Mutating a minibinder against a mite fatty acid-binding protein

The target is the fatty acid-binding protein of Tyrophagus putrescentiae.

Target sequence: MVQLNGSYKLEKSDNFDAFLKELGVNFVTRNLAKSASPTVEVIVDGDSYTIKTSSTLKNSEIKFKLGEEFEEDRADGKKVQTSVTKEGDNKLVQVQKGDKPVTIVREFSEEGLTVTATVNGVTSVRFYKRQ

Starting minibinder: SHLSRAERRAEYRQERRGVRLLIAIVRRKIRDVYRNGGPASRPEAYRELRRMLREYRARLAELNRLLA

The two are predicted to dock like this:
């Protein structure tokens, strides 16, 4: 079984600027975000999850229970209704609702965490190595 | 792209303004490191800020060349 708890450091990023641009994030914020090398910490307590993202420039955090909607502050400055479900033992599927729906798939393995985010057909893939 | 030469140059100038702002932001954060214990107090943060500064300065130089 794959352990979800842990710290994961960004190692590879593909198409993240294009994803953020499609989401409507301004030039300065996009460039700060894509230049950062964040660490993601995942804390699991039953069906309750905390996902912390930290970098030199910005820290953020979401807390949720699987299947329960919550309000999330998004990079484009909007508040969106979000839910997260678990598929099998190793995959979290996050859906952000609204006029620009976003799907974020977090897939865990022994090597790390792959985050695939899609908005309007624009897909970013980021790999975080398990620490 | 179907952008005219003038439109493409305007986009480069807009990007250059943004990159200059990015450099200013990172430089301010580096100054904060020096005022609060110096690079040795926060070595990983300092290294990341220096890397960002190098990347943004390289892009600025490229934009200056493209707009020459």
């Amino acid at each position: 079984m794959v352990q979800l708890n842990g710290s994961y450091k960004l190692e590879k990023s593909d198409n993240f600027d294009a994803f953020l641009k499609e989401l409507g994030v301004n030039f300065v914020t996009r460039n700060l975000a894509k230049s950062a090398s964040p660490t993601v910490e995942v804390i699991v307590d039953g069906d309750s999850y905390t996902i912390k993202t930290s970098s030199t420039l910005k820290n953020s955090e979401i807390k949720f229970k699987l299947g329960e909607e919550f309000e999330e502050d998004r990079a484009d400055g909007k508040k969106v209704q979000t839910s997260v479900t678990k598929e099998g033992d190793n995959k979290l599927v996050q859906v952000q609702k609204g006029d620009k729906p976003v799907t974020i798939v977090r897939e865990f393995s022994e090597e790390g965490l792959t985050v695939t985010a899609t908005v309007n057909g624009v897909t970013s893939v980021r790999f975080y190595k398990r620490q | 792209s179907h952008l005219s030469r003038a439109e493409r140059r305007a986009e480069y100038r807009q990007e250059r303004r943004g990159v200059r702002l990015l450099i200013a932001i990172v430089r301010r954060k580096i100054r904060d490191v020096y005022r609060n214990g110096g690079p040795a107090s926060r070595p990983e943060a300092y290294r990341e800020l220096r890397r960002m500064l190098r990347e943004y300065r390289a892009r600025l130089a490229e934009l200056n060349r493209l707009l020459a």

All structures and outcomes here are model predictions, so experiments might show different effects on binding.

L22F/E48G/Y56N ranks worse than the starting design, our initial reference. In that design, binder Leu22 rests against target Val28, Asn31 and Leu32, while binder Tyr56 hydrogen-bonds to target Ser35 and the Asn31 backbone. Binder Glu48 only grazes the target. The mutant cannot be placed reliably. A bulkier residue at 22, a shorter one at 56 or a helix-loosening glycine could each be responsible.

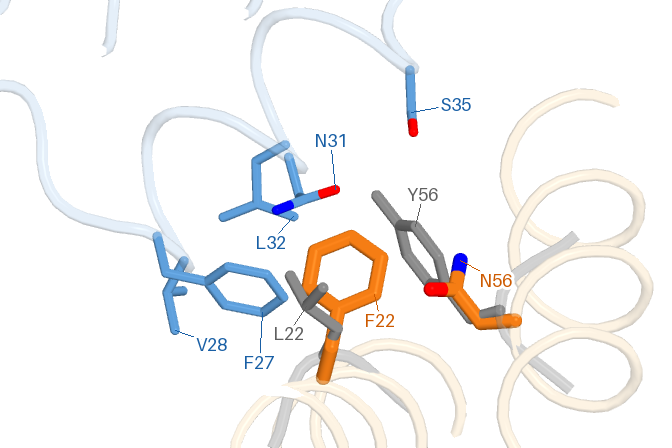
L22F and Y56N overlaid on the earlier pose near target Val28, Asn31, Leu32 and Ser35, with old side chains gray, new ones orange and target residues blue. In every panel, a dashed line is a polar contact in that particular model; the text counts only contacts that most of the models share.

L22S/E48A/Y56I also ranks worse, again without a dependable pose. At the same binder positions, serine offers little nonpolar surface to replace leucine's, and isoleucine has no hydroxyl to take over tyrosine's hydrogen bonds. Either loss is a plausible cause, though the mutations cannot be separated.

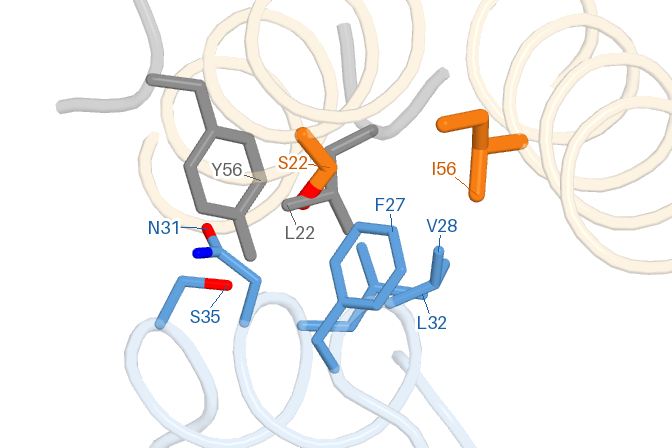
L22S and Y56I near target Val28, Asn31, Leu32 and Ser35.

L49I/E55N ranks about level with the reference and is not kept. Binder Leu49 lies against target Thr56, a contact isoleucine does not hold, and binder position 55 goes from grazing target Ser35 to grazing Phe27. The pose shifts: binder Glu15, Leu21 and Arg51 lose their respective contacts with target Phe27, Val28 and Ser35. Meanwhile binder Tyr56 gains packing against target Phe27 and Asn31, plus a hydrogen bond to Asn31, which may offset the losses.

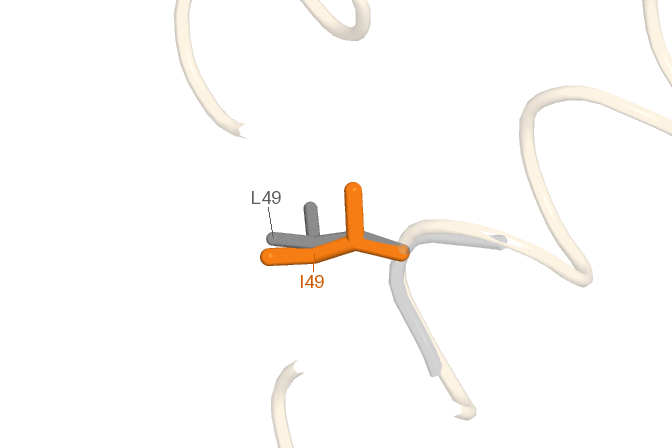
L49I with the old binder overlaid on the new pose and no target residue close enough to draw.

With L22W/L49R/R51K the design ranks worse, and its placement becomes uncertain. Tryptophan is much larger than binder Leu22, arginine puts a charge where binder Leu49 meets target Thr56, and lysine may not reproduce the hydrogen bond from binder Arg51 to the target's Ser35 backbone.

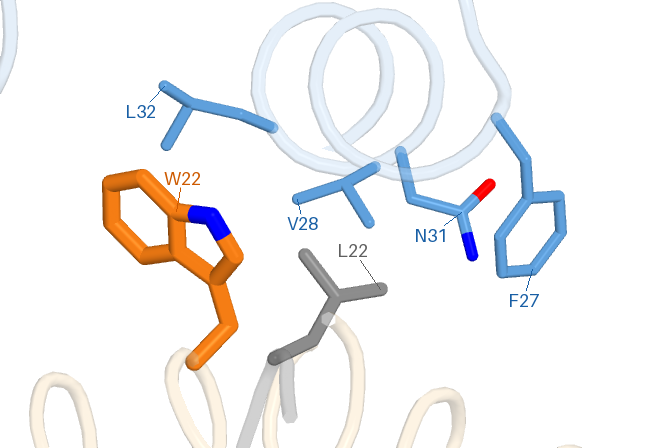
L22W beside target Phe27, Val28, Asn31 and Leu32.

Y12L/L21I/R50M ranks better and becomes the reference. Binder Ile21 sits against target Val28, as leucine did, while binder positions 12 and 50 make no lasting contact before or after. The branched isoleucine might fit more snugly, or the other mutations might affect the binder's own fold, but the contacts do not explain the gain.

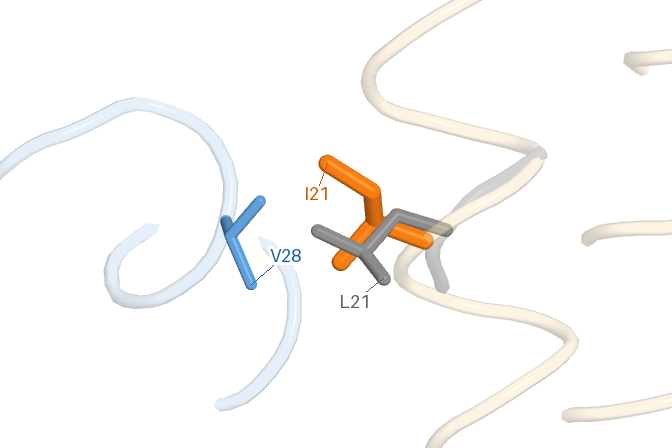
L21I beside target Val28.

L22H/I25F/R51Y ranks far worse than this new reference, and no convincing complex emerges. Binder Leu22 and Ile25 both lean on target Leu32, so two rings now occupy a spot held by aliphatic side chains, and one of them is polar. Crowding there is possible, as is the loss of binder Arg51's bond to target Ser35.

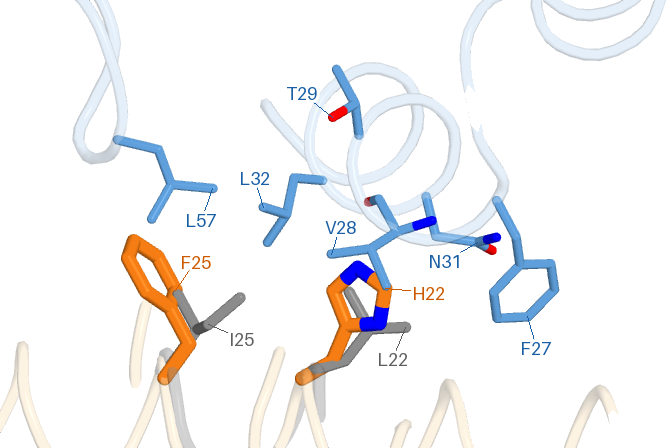
L22H and I25F overlaid on the earlier pose near target Val28, Asn31 and Leu32.

L22V/E48Y/L49H likewise ranks far worse and has no trustworthy pose. Valine keeps binder position 22 hydrophobic but may be too short to span target Val28, Asn31 and Leu32. The other mutations bring rings to binder positions 48 and 49, next to target Thr56, so valine cannot be blamed alone.

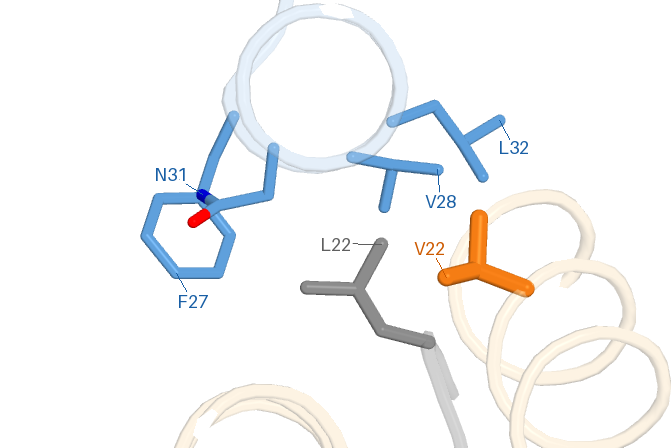
L22V beside target Phe27, Val28, Asn31 and Leu32.

The mutant I21E/L22N/A45L ranks worse, with its binding mode unresolved. Binder Ile21 and Leu22 both cover target Val28, and a charged glutamate and a polar asparagine are probably poor partners for that greasy side chain. A45L also adds bulk where the binder just brushes target Thr56.

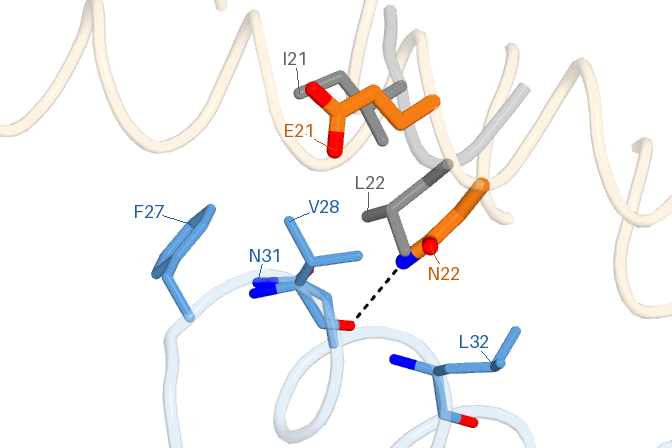
I21E and L22N near target Val28, Asn31 and Leu32.

E48K/L49Q/E55H ranks far worse. It reverses the charge of binder Glu48, which skims target Ser35, Ala36, Ser37 and Thr56, makes the Leu49 contact with target Thr56 polar, and changes binder Glu55 near target Ser35. No reliable pose remains, which suggests that the binder's second helix matters even with Leu22 intact.

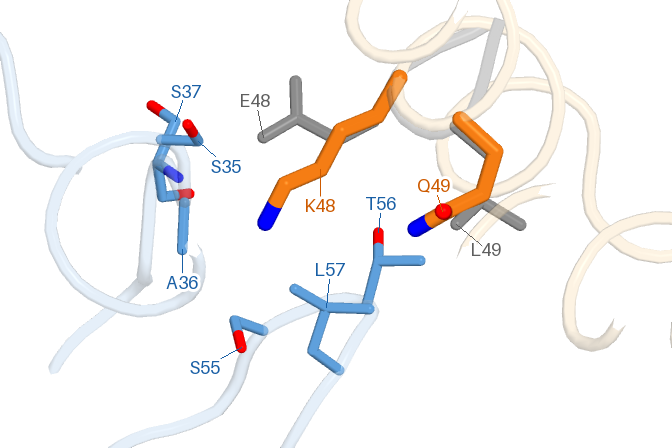
E48K and L49Q overlaid on the earlier pose near target Ser35, Ala36, Ser37 and Thr56.

K29F ranks far better and is carried forward. Binder Lys29, on the first helix, lies against Leu57 in a target loop, and phenylalanine keeps that partner. As a lone mutation, it earns the credit. The likely reason is that a flexible, charged side chain gives way to a flat, nonpolar ring that covers the leucine well.

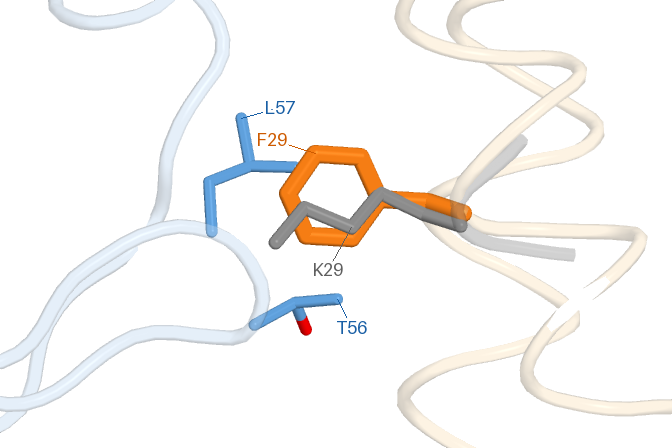
K29F beside target Thr56 and Leu57.

F29W/R51K ranks worse than the Phe29 reference. Binder Trp29 keeps target Leu57 and also reaches Leu32, but Lys51 drops arginine's hydrogen bond to the target's Ser35 backbone, and binder Ala45 loses its packing against target Thr56. The larger ring may nudge the binder out of place, although this pair alone cannot show which mutation costs more.

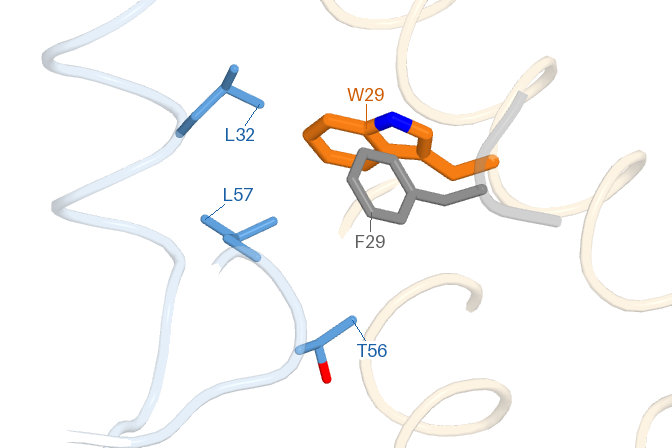
F29W beside target Leu32, Thr56 and Leu57.

A45M/E48Q/M52V ranks worse too. Binder Gln48 gains a hydrogen bond to target Thr56, but Met45 only brushes that threonine, where alanine sat closely. Binder Met52 bridges target Ser35 and Leu57, whereas the shorter valine reaches just Ser35. Binder Arg51's bond to Ser35 also disappears. The new hydrogen bond apparently does not make up for these losses.

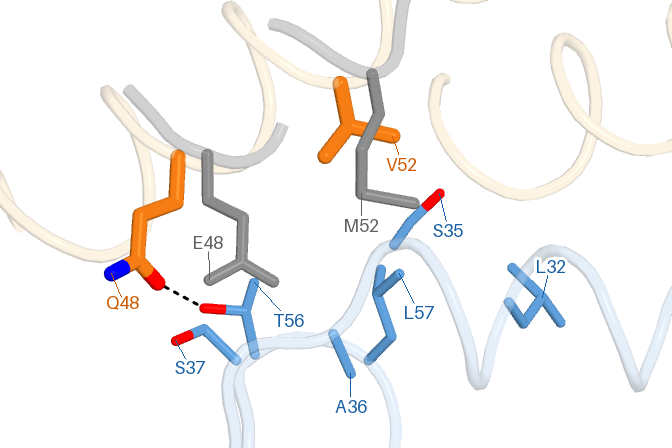
E48Q and M52V near target Ser35, Thr56 and Leu57.

R51K/R57Q ranks better, and both mutations enter the reference. Binder Lys51 again gives up the bond to the target's Ser35 backbone, and binder position 57 has no stable contact as either residue, so the interface offers no explanation. Still, that bond is evidently dispensable, which makes tryptophan the likelier culprit in F29W/R51K.

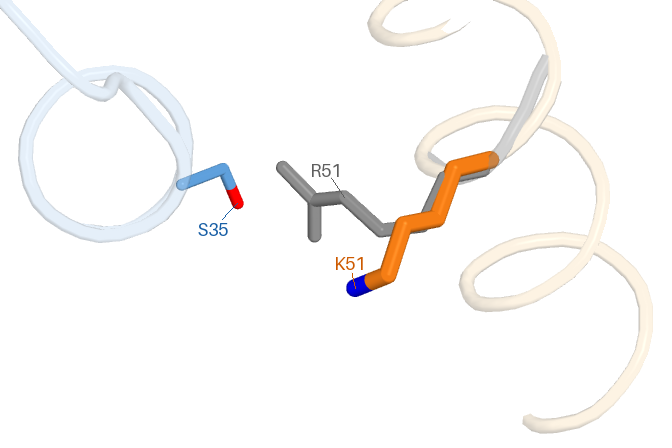
R51K beside target Ser35.

F29I/M52Q ranks far worse, and the binder can no longer be placed with confidence. Binder Phe29 and Met52 converge on target Leu57 from different helices. Trading the ring for a smaller side chain and the thioether for a polar amide plausibly strips much of that leucine's hydrophobic cover.

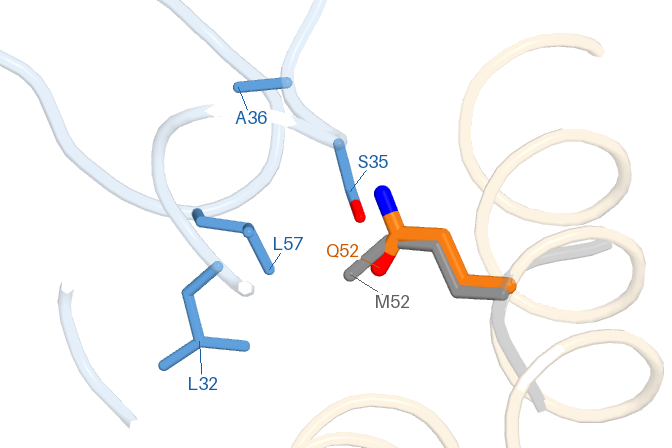
M52Q overlaid on the earlier pose near target Leu32, Ser35, Ala36 and Leu57.

F29Y/M52F ranks worse despite keeping both residues' contacts. Binder Tyr29 still lies against target Leu57 and adds a hydrogen bond to its backbone, while binder Phe52 still meets target Ser35 and Leu57. The contacts do not account for the drop. Perhaps the hydroxyl is costly to bury, or a rigid ring fits less well than flexible methionine.

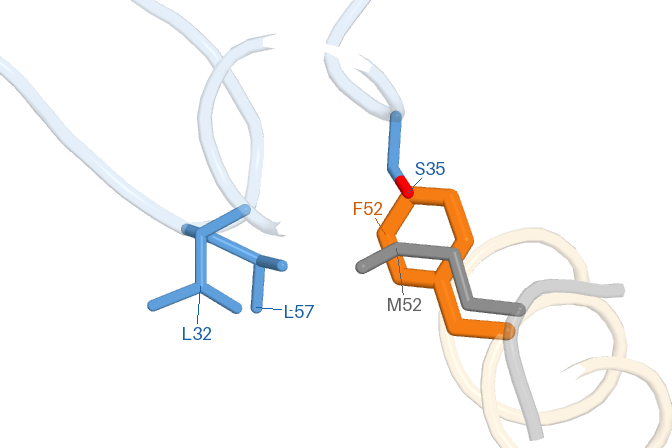
M52F beside target Leu32, Ser35 and Leu57.

L22F on its own ranks far worse and leaves no credible pose. This isolates what the earlier combinations only suggested: binder position 22 is sensitive. Phenylalanine is hydrophobic too, so the problem is probably shape, with leucine fitting against target Val28, Asn31 and Leu32 in a way the ring cannot.

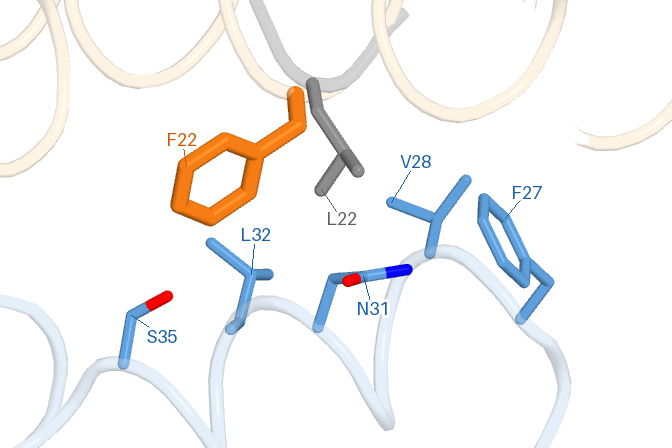
L22F beside target Val28, Asn31, Leu32 and Ser35.

Q14E/V19Y/V33I ranks better and replaces the reference. Binder Tyr19 takes over valine's contact with target Phe27, while binder positions 14 and 33 make no persistent contact in either version. Ring-to-ring packing is an appealing explanation, but the three mutations arrive together and none can claim the gain alone.

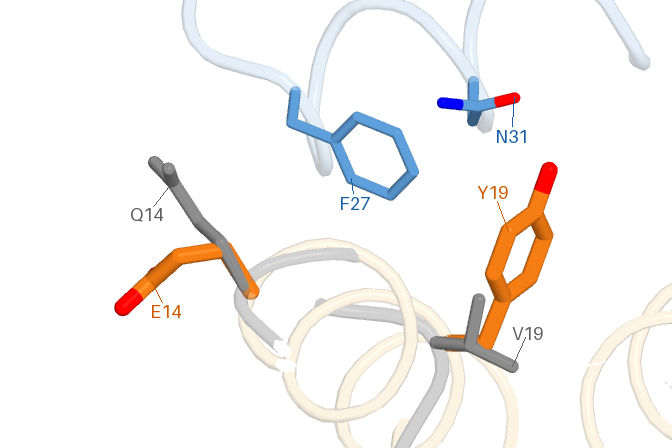
V19Y and Q14E near target Phe27 and Asn31.

A45R ranks worse, so alanine stays. Binder Arg45 preserves the packing against target Thr56 and adds a hydrogen bond to its backbone, so no lost contact explains the result. Confining and partly desolvating a long, charged side chain may cost more than the bond returns. Methionine and leucine here also appear only in mutants that rank worse, consistent with a preference for something small.

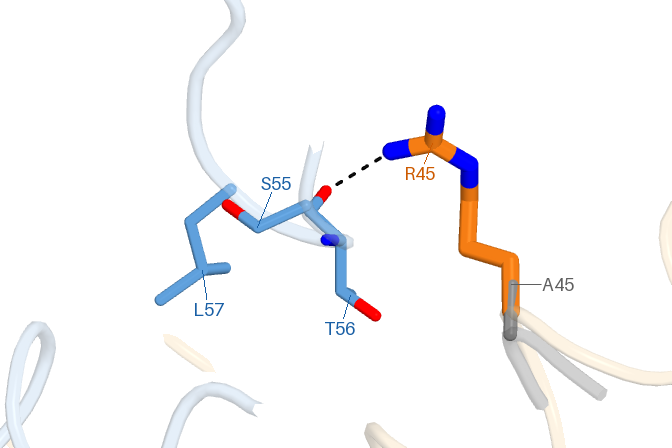
A45R beside target Ser55, Thr56 and Leu57.

The best design overall is therefore the reference that includes Q14E/V19Y/V33I. It carries Y12L/Q14E/V19Y/L21I/K29F/V33I/R50M/R51K/R57Q, ranks far better than the start and has a confidently predicted interface.

Final minibinder: SHLSRAERRAELREERRGYRILIAIVRRFIRDIYRNGGPASRPEAYRELMKMLREYQARLAELNRLLA

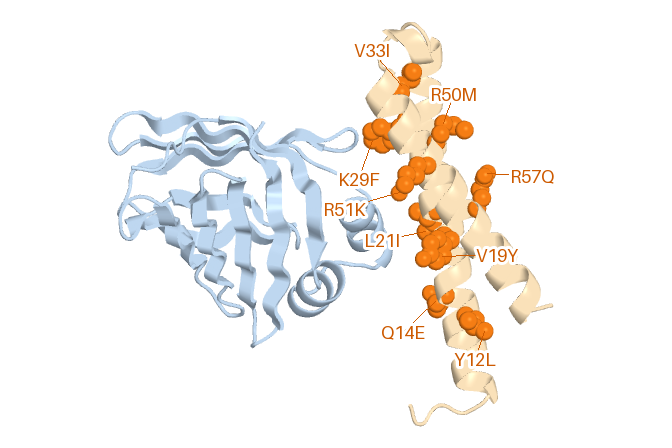
The final complex, with the target pale blue, the binder pale orange and side chains that differ from the start as orange spheres.

For this target, the predictions favor well-fitted hydrophobic cover of the helical residues Phe27, Val28 and Leu32 and the loop residue Leu57. On the binder's first helix, keep leucine at 22, since every mutant that replaces it loses a reliable pose, and phenylalanine at 29, the clearest single gain. Around them, Ile21 covers target Val28, Ile25 covers Leu32, and Glu15 and Tyr19 meet Phe27, though their individual contributions are less certain.

On the binder's second helix, the predictions favor flexible, nonpolar Met52 across target Ser35 and Leu57, with small Ala45 and aliphatic Leu49 against target Thr56. The final design's hydrogen bonds run from binder Tyr56 to target Ser35 and the Asn31 backbone, and from binder Glu48 to target Thr56 and the Ser37 backbone. Both residues look worth keeping, although neither is tested alone, while arginine at binder position 51 is optional.

The predictions argue against a ring at binder position 22 and a long, charged side chain at 45. More tentatively, they disfavor polar replacements at 21, 22, 49 and 52, and rings larger than phenylalanine at 29. Avoid trading fit for an extra hydrogen bond, since the mutants that add one through binder Tyr29, Arg45 or Gln48 all rank worse.